The target is Peptidase M52, a hydrogen uptake protein from Mycolicibacterium smegmatis.

Target sequence: MTVLVIGIGNEARRDDGVGIAAVHEIAQRRLPGVEAMVTSGDPGELLDAWAGVPTVIAVDAAVSPSATPGTVRRWTPADLPRDLGGVSSHALGLAGAYRLGEALGQSPGRLIVLTVDVVDVGYGFGMTDAVAGAVPDVVAVILREAGLHEAVRDV

Starting nanobody, numbered sequentially along the chain: EVQLVESGGGLVQPGGSLRLSCAASGRTSNVLSMGWYRQAPGKGRELVAGINTVTGDTGYADSVKGRFTISRDNAKNTLYLQMNSLRPEDTAVYYCAFGKRVGPGLDPSDFYYWGQGTLVTVSS

Predicted structure:
């Protein structure tokens, strides 16, 4: 296993399920060397999962006052904002988990964070059209970061 | 948090059948894998059967292939193990397990939630 894709969020909170949806799409493709995982973002779970893994791609929703719903953004730990609008709990947990992992020697080889701008994280299943429409774009970025191409898999 | 409760164990003669059930309560939206493990006296836990909840792919230990069938009912949040042609060596405590992680193969790599187990005894 060389790539771990982690979906962070909660399907029962509308757009907060976007990371989970992306992971489901990745798992459907049965990609050799790629594992898929879902989590609510607990730092201990993240450290245990990603320690020593060559490439980790985490997918998360980003809630902010300036959100453009459905926009996919790419971050490294160095450029990940400490506060994605002052209210995002997932991004703070992920950045904190990464720093803690560095201090404890429990780091991935590299970490890429993909965020999707969202606005509706109320109770309920199903994402807004803008966010649901972004899932194929997120999957495409995941495949590029993993060094894979979609067409190769289908035959 | 997910809670798992197994049922359906009991005493059965060789060649008989049992159906184990695993009722899940709590939030299962983050479950990518489900499986049955067993532990015979003095032995470690071994994977018996698994299912990838995303693809529907199933896998079985060689010792049970062709005799056991894993299935689930998503509407009732329940996992099943149909055990046919039971043998004395199938005697064990059977555990249901749900996981948050899955690879491209049929075998789940990590299980996060575990039931308390149900005893199956196969003897004449």
């Amino acid at each position: 296993m060389t790539v771990l894709v982690i979906g962070i969020g909660n399907e029962a909170r509308r757009d907060d399920g976007v990371g989970i949806a992306a992971v489901h799409e990745i798992a459907q493709r049965r990609l050799p060397g790629v594992e898929a995982m879902v989590t609510s973002g607990d730092p201990g779970e993240l450290l245990d999962a990603w320690a020593g893994v060559p490439t980790v791609i985490a997918v998360d929703a980003a809630v902010s006052p300036s959100a453009t719903p459905g926009t996919v953004r790419r971050w490294t730990p160095a450029d990940l904002p400490r506060d994605l609008g002052g209210v995002s709990s997932h991004a703070l947990g992920l950045a904190g988990a990464y720093r803690l992992g560095e201090a404890l020697g429990q780091s991935p080889g590299r970490l890429i964070v993909l965020t999707v701008d969202v606005v509706d994280v109320g109770y309920g299943f199903g994402m807004t059209d803008a966010v649901a429409g972004a899932v194929p774009d997120v999957v495409a970025v995941i495949l590029r970061e993993a060094g894979l191409h979609e067409a190769v898999r289908d035959v | 948090e997910v809670q798992l409760v197994e049922s359906g164990g009991g005493l059965v003669q060789p060649g008989g059948s049992l159906r184990l059930s695993c009722a899940a309560s709590g939030r299962t939206s983050n479950v990518l894998s489900m499986g049955w493990y067993r532990q015979a006296p003095g032995k470690g836990r071994e994977l018996v059967a698994g299912i990838n909840t995303v693809t529907g792919d199933t896998g079985y230990a060689d010792s049970v292939k062709g005799r056991f069938t894993i299935s689930r009912d998503n509407a009732k949040n329940t996992l099943y193990l149909q055990m046919n042609s039971l043998r004395p060596e199938d005697t064990a405590v059977y555990y249901c397990a749900f996981g948050k992680r899955v690879g491209p193969g049929l075998d789940p790599s990590d299980f996060y939630y575990w039931g308390q187990g149900t005893l199956v005894t196969v003897s004449s």

All structures and binding outcomes here are computational predictions, and none has been measured.

The first candidate carries D110→F in CDR3, and the computed result is tighter binding. The aspartate has no stable partner on the target, whereas the phenylalanine rests against target E35, on a strand. Removing a negative charge near a glutamate while adding a broad contact surface plausibly explains the gain, even though binder P104 loses its contacts with target R30 and L31. This candidate becomes the parent sequence.

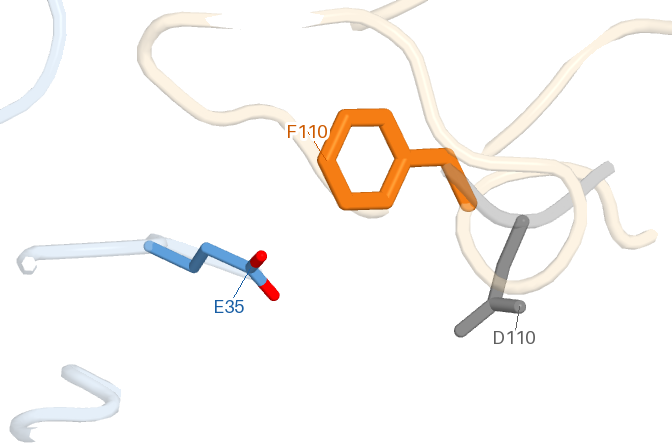
D110→F beside target E35, with the old side chain in gray, the new one in orange and target residues in blue. Dashes in these pictures mark polar contacts in a single prediction; the text goes by what most predictions agree on, which may be fewer bonds.

The predicted effect of R27→N + D57→E + R101→A is that binding gets much weaker. In the parent sequence, R27 in CDR1 hydrogen-bonds to target N10, D57 in CDR2 forms a salt bridge with target R30, and R101 in CDR3 pairs with target E35 while lying against L4 and M37. All these contacts disappear, and the nanobody sits differently, with A101 against target R73. The two salt bridges may help fix its orientation, but no single replacement can be blamed.

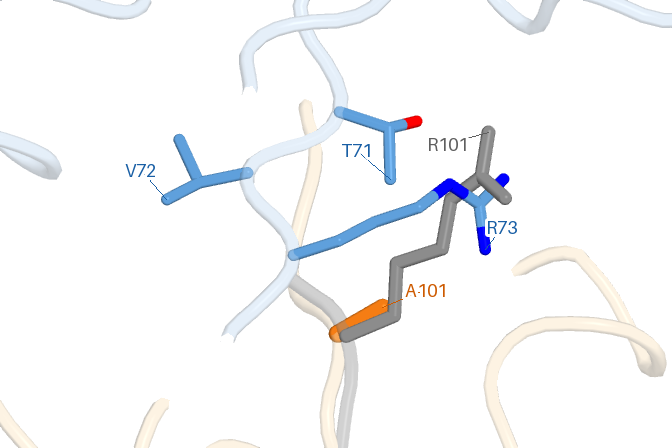
R101→A with target T71, V72 and R73, the parent binder laid onto the candidate's pose.

If V54→I + K100→P is tested, it should come out ahead of the parent sequence. In CDR2, isoleucine keeps valine's contacts with the target helix at H24, A27 and Q28, and makes a backbone hydrogen bond to Q28. In CDR3, proline gives up lysine's salt bridge with target E45 but retains the backbone-to-backbone hydrogen bond with target V38 and nestles against that residue.

Elsewhere, binder R101 gains a hydrogen bond to the backbone of target A49 and binder Y112 reaches target M37, while binder S29 loses its hydrogen bond to target E11. A fuller helix contact and a stiffer CDR3 could each contribute. Both replacements are carried forward.

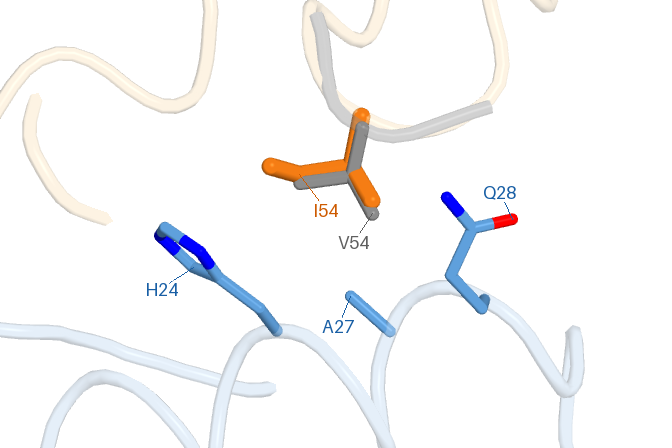
V54→I with target H24, A27 and Q28.

If P100→L is introduced, the predicted verdict for binding is impairment. Leucine only grazes target A36, M37 and V38, and the backbone hydrogen bond to V38 is gone. Binder Y112 also leaves target M37, and renewed contacts from binder P104 to target R30 and L31 do not compensate. Holding the backbone against the target strand seems to matter more here than adding hydrophobic bulk. Proline stays.

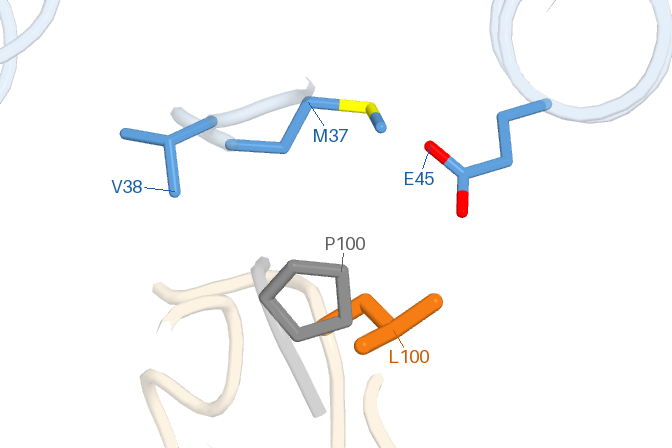
P100→L with target M37, V38 and E45.

For T55→V + P104→K, the computed result is weaker binding. Valine touches target Q28 and R30 just as threonine does in CDR2, while lysine loses even the faint contacts that proline makes with target L31, G33 and V34. Binder I54 loses its hydrogen bond to target Q28, and Y112 its contact with target M37. Removing either the threonine hydroxyl or the proline's rigidity might unsettle these loops.

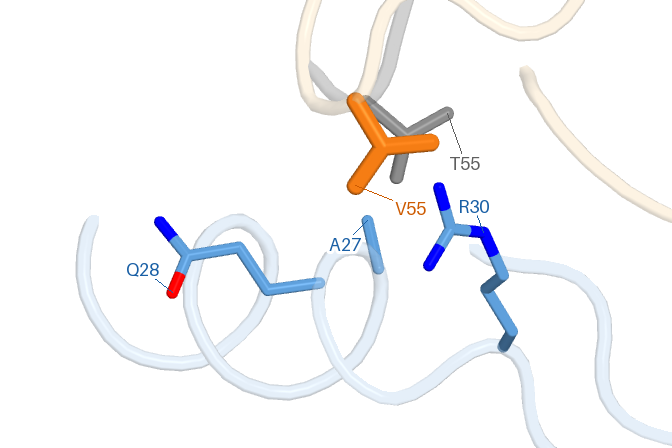
T55→V with target A27, Q28 and R30.

L32→Y, in CDR1, is expected to make binding much weaker. Leucine fits against target M37 and V38. Tyrosine still touches V38 and gains a hydrogen bond to target H24, but binder P100 loses its hold on V38, backbone bond included, and binder R101 comes away from target M37. The larger ring probably pries CDR3 off the strand, a cost that one new hydrogen bond cannot repay.

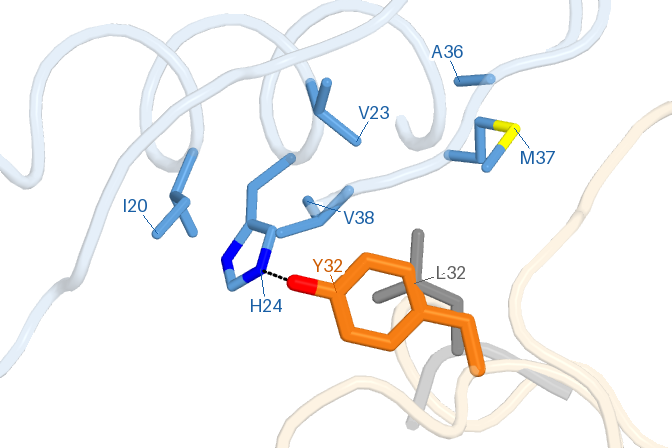
L32→Y with target I20, V23, H24, A36, M37 and V38.

Put to the test, I54→L + D57→E + P100→R should fall far behind the parent sequence. Some of its contacts look attractive: E57 preserves the salt bridge with target R30, and R100 keeps the backbone bond to target V38 while adding a salt bridge with target E45. However, L54 touches only H24 on the target helix, losing A27 and Q28, and binder Y112 loses target M37. Leucine's different branching may suit the helix poorly, though its share of the loss is unknown.

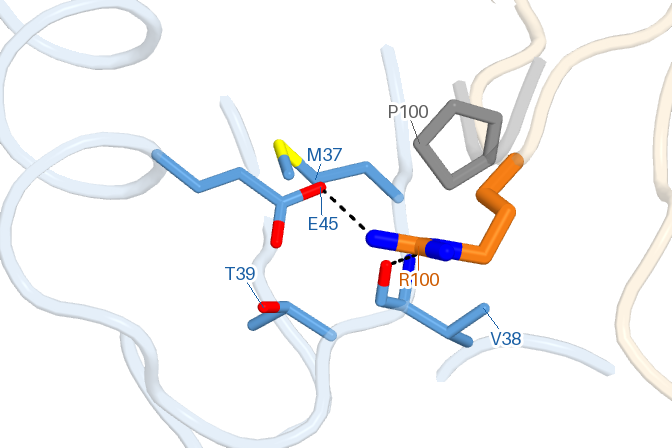
P100→R with target M37, V38, T39 and E45.

With N30→G + T55→I, the expected verdict is impaired binding. Glycine removes the CDR1 side chain that leans on target V38, leaving only a trace of contact. I55 keeps threonine's contacts with target Q28 and R30, yet the neighboring I54 again loses its hydrogen bond to Q28. In CDR3, P100 lies less snugly against target V38 and R101 loses its bond to target A49. Either replacement could be loosening the fit.

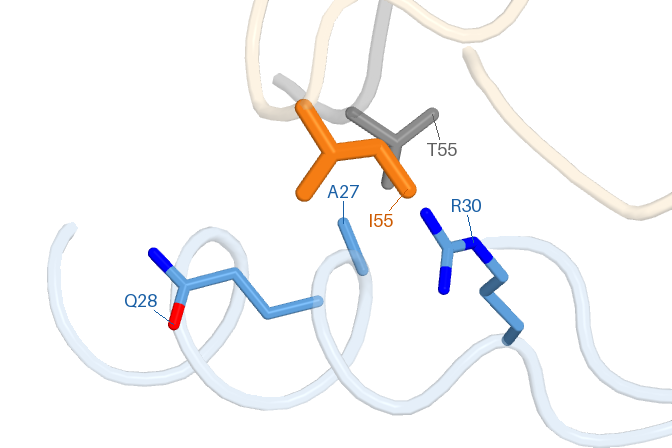
T55→I with target A27, Q28 and R30.

The computed outcome for S29→G + R101→L + P104→S is much weaker binding. No reliable arrangement of the complex emerges, so new contacts cannot be read. Binder S29 and P104 only brush the target in the parent sequence, whereas R101 engages target L4, E35, M37 and A49. Leucine can supply neither its salt bridge nor its side-chain hydrogen bond, which makes that replacement the leading suspect.

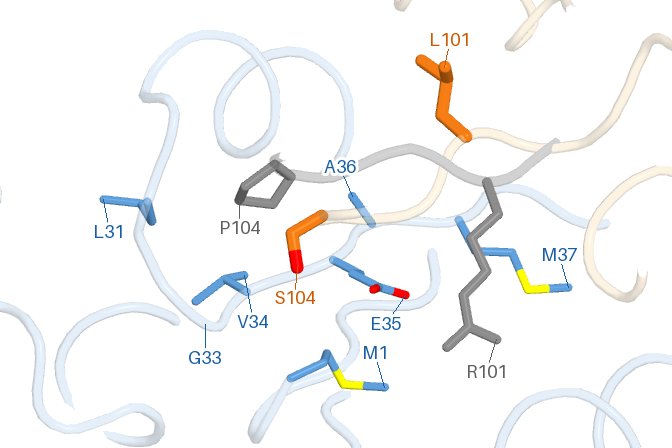
R101→L + P104→S laid onto the parent's pose, with target M1, L31 and G33 through M37.

The predicted effect of T55→K is much weaker binding. Lysine retains the contacts with target Q28 and R30 and even hydrogen-bonds to the Q28 backbone, but it brings a positive charge close to R30. Binder I54 loses both its contact with target H24 and its own bond to Q28, and Y112 loses target M37. Repulsion and added length probably combine to disturb CDR2.

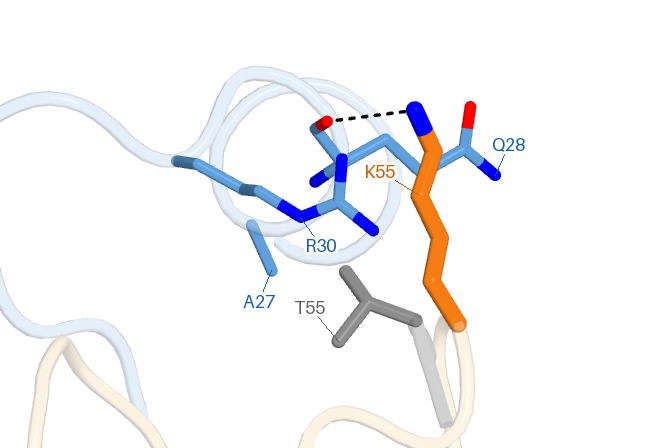
T55→K with target A27, Q28 and R30.

If N30→T + I54→H + P104→V is tested, it should finish far behind the parent sequence. The replacements touch all three CDRs, affecting the residue against target V38, the one on the target helix and a peripheral proline. Histidine may be a poor substitute for a compact, nonpolar isoleucine, but the placement is too uncertain for contacts to explain the result.

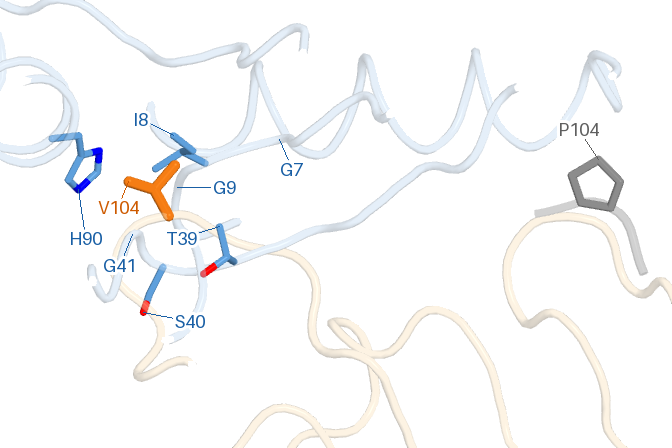
P104→V laid onto the parent's pose, with target G7, I8, G9, T39, S40, G41 and H90.

Introducing R27→Q + L32→F + D57→P brings a predicted verdict of severe impairment, without a dependable model of the complex. Binder R27 has only a marginal contact with target N10 to lose. The other replacements look costlier: phenylalanine puts a ring where leucine fits against target M37 and V38, and proline cannot form a salt bridge with target R30.

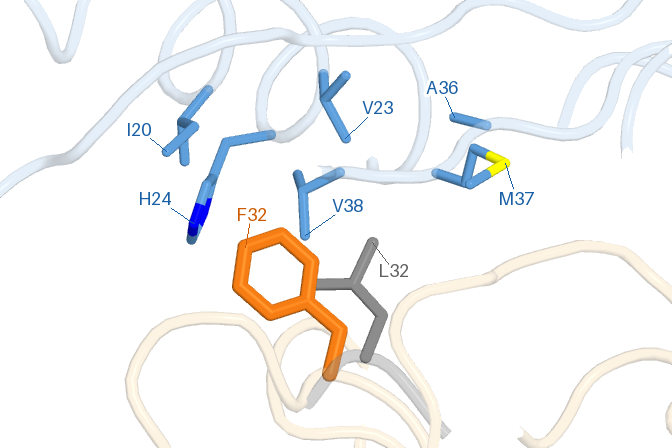
L32→F with target I20, V23, H24, A36, M37 and V38.

T55→Y is computed to give much weaker binding. Tyrosine contacts the same target residues as threonine, Q28 and R30, while binder I54 loses its bond to Q28 and Y112 loses target M37. That I54 bond has now vanished with valine, isoleucine, lysine and tyrosine at position 55, which suggests that the small, polar threonine supports its neighbor's placement.

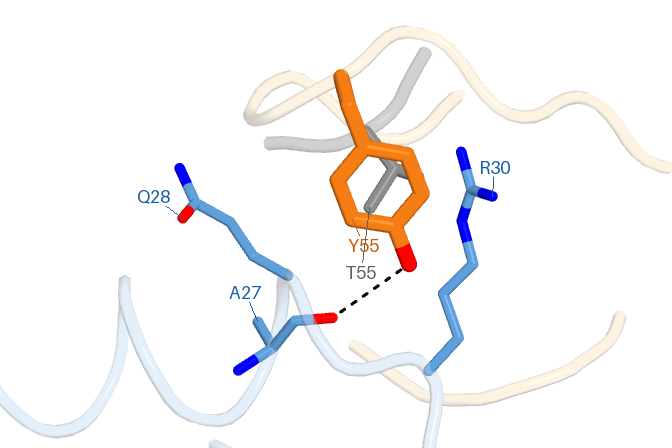
T55→Y with target A27, Q28 and R30.

With L32→F + P104→W, binding is expected to become much weaker. Large rings replace the leucine against target M37 and V38 and the proline near target L31, G33 and V34, and the nanobody finds no convincing position. Crowding at binder position 32 would agree with the tyrosine result, although the tryptophan may also contribute.

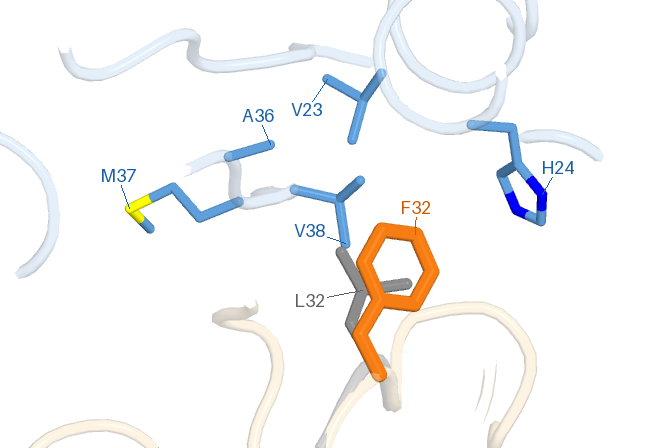
L32→F with target V23, H24, A36, M37 and V38.

A test of S29→W + D57→R + F110→L should leave it far behind the parent sequence. The binding mode is unresolved, so only the chemistry offers clues. Arginine puts a positive charge where aspartate pairs with target R30, leucine removes the ring against target E35, and tryptophan adds bulk where serine just skims target E11.

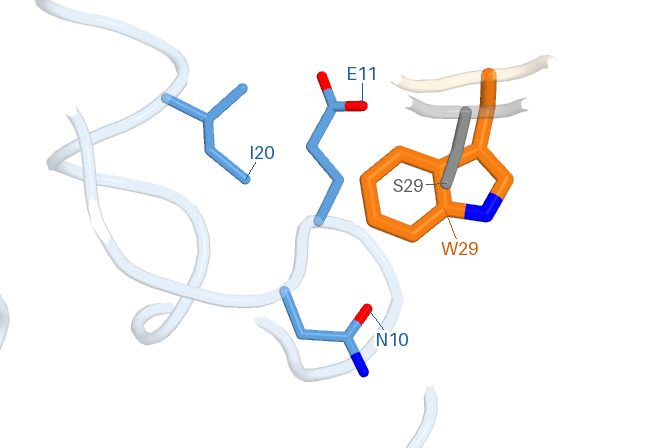
S29→W laid onto the parent's pose, with target N10, E11 and I20.

If D57→E + F110→G is introduced, the expected verdict is severe impairment, again with no trustworthy placement. Glutamate keeps the charge that pairs with target R30 but adds length, while glycine removes the whole side chain resting on target E35. Losing the ring is a plausible cause, yet every candidate containing E57 also fares badly, so the two cannot be separated.

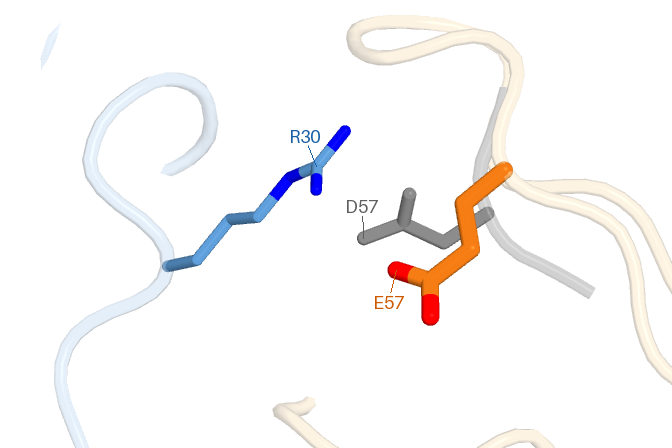
D57→E with target R30.

For N30→Y + L106→I + Y112→H, the computed outcome is tighter binding. Where asparagine touches only target V38, tyrosine spreads across I20, V38, T39 and S40 and hydrogen-bonds to the backbone of target G9. In CDR3, neither leucine nor isoleucine at 106 makes a lasting contact, and H112 trades tyrosine's contacts with target M37 and E45 for a faint touch on E45. Binder D107 also no longer sits near the like-charged target E35.

Y30 is the likeliest source of the gain, since its ring covers a partly nonpolar patch and its hydroxyl can bond to exposed backbone, but it is never tested alone. All three replacements enter the parent sequence.

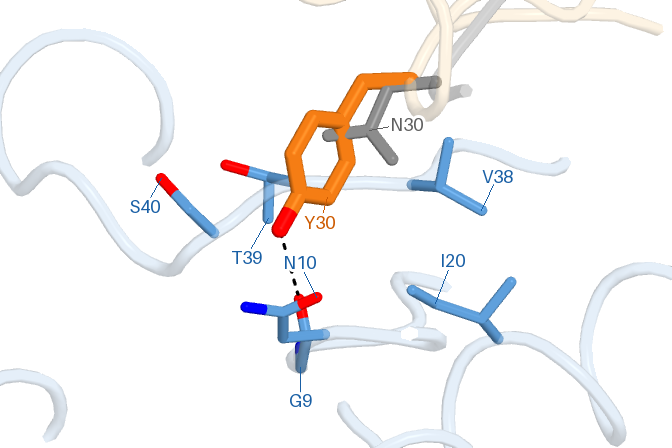
N30→Y with target G9, N10, I20, V38, T39 and S40.

The expected effect of R101→S + G103→L is that binding gets much weaker, and the complex cannot be modelled with confidence. Serine is too short and lacks the charge to reproduce arginine's contacts with target L4, E35, M37 and A49. Leucine may also crowd the spot where glycine passes close to target V34 and E35. The parent sequence is kept.

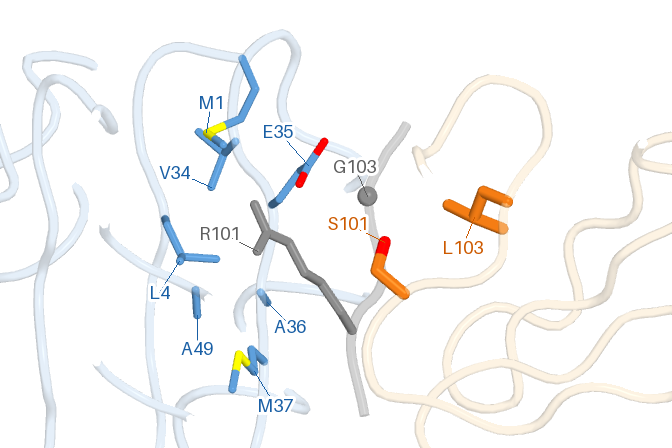
R101→S + G103→L laid onto the parent's pose, with target M1, L4, V34 through M37 and A49.

The best design carries N30→Y + V54→I + K100→P + L106→I + D110→F + Y112→H. It has a confidently modelled interface and is predicted to bind far better than the starting nanobody.

Final sequence: EVQLVESGGGLVQPGGSLRLSCAASGRTSYVLSMGWYRQAPGKGRELVAGINTITGDTGYADSVKGRFTISRDNAKNTLYLQMNSLRPEDTAVYYCAFGPRVGPGIDPSFFHYWGQGTLVTVSS

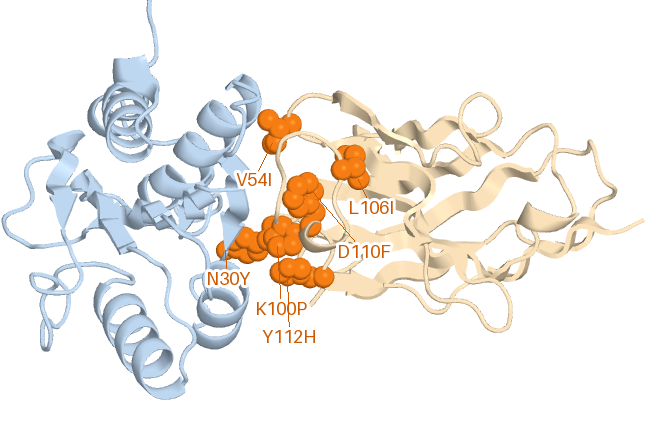
The final complex, with the target in pale blue, the binder in pale orange and side chains that differ from the start as orange spheres.

The predictions favor a binder that grips the target strand from E35 to V38. Binder P100 and V102 make backbone hydrogen bonds to target V38 and A36, and R101 supplies a long, positive side chain that pairs with target E35 and reaches L4, M37 and A49. Around this core, they favor an aromatic ring at binder position 110 against target E35, a tyrosine at 30 between target G9, I20 and V38 through S40, and a leucine at 32 against target M37 and V38. In CDR2, they favor isoleucine at 54 on the target helix, a small, polar threonine at 55 and an aspartate at 57 facing target R30.

They argue against aromatic rings at binder position 32, leucine at 100, bulk at 55 and positive charge near target R30. Every candidate that replaces binder R101, D57 or F110 also fares badly, though always alongside other replacements. On this target, a new hydrogen bond or salt bridge does not appear to make up for disturbing the fit along the strand or the helix.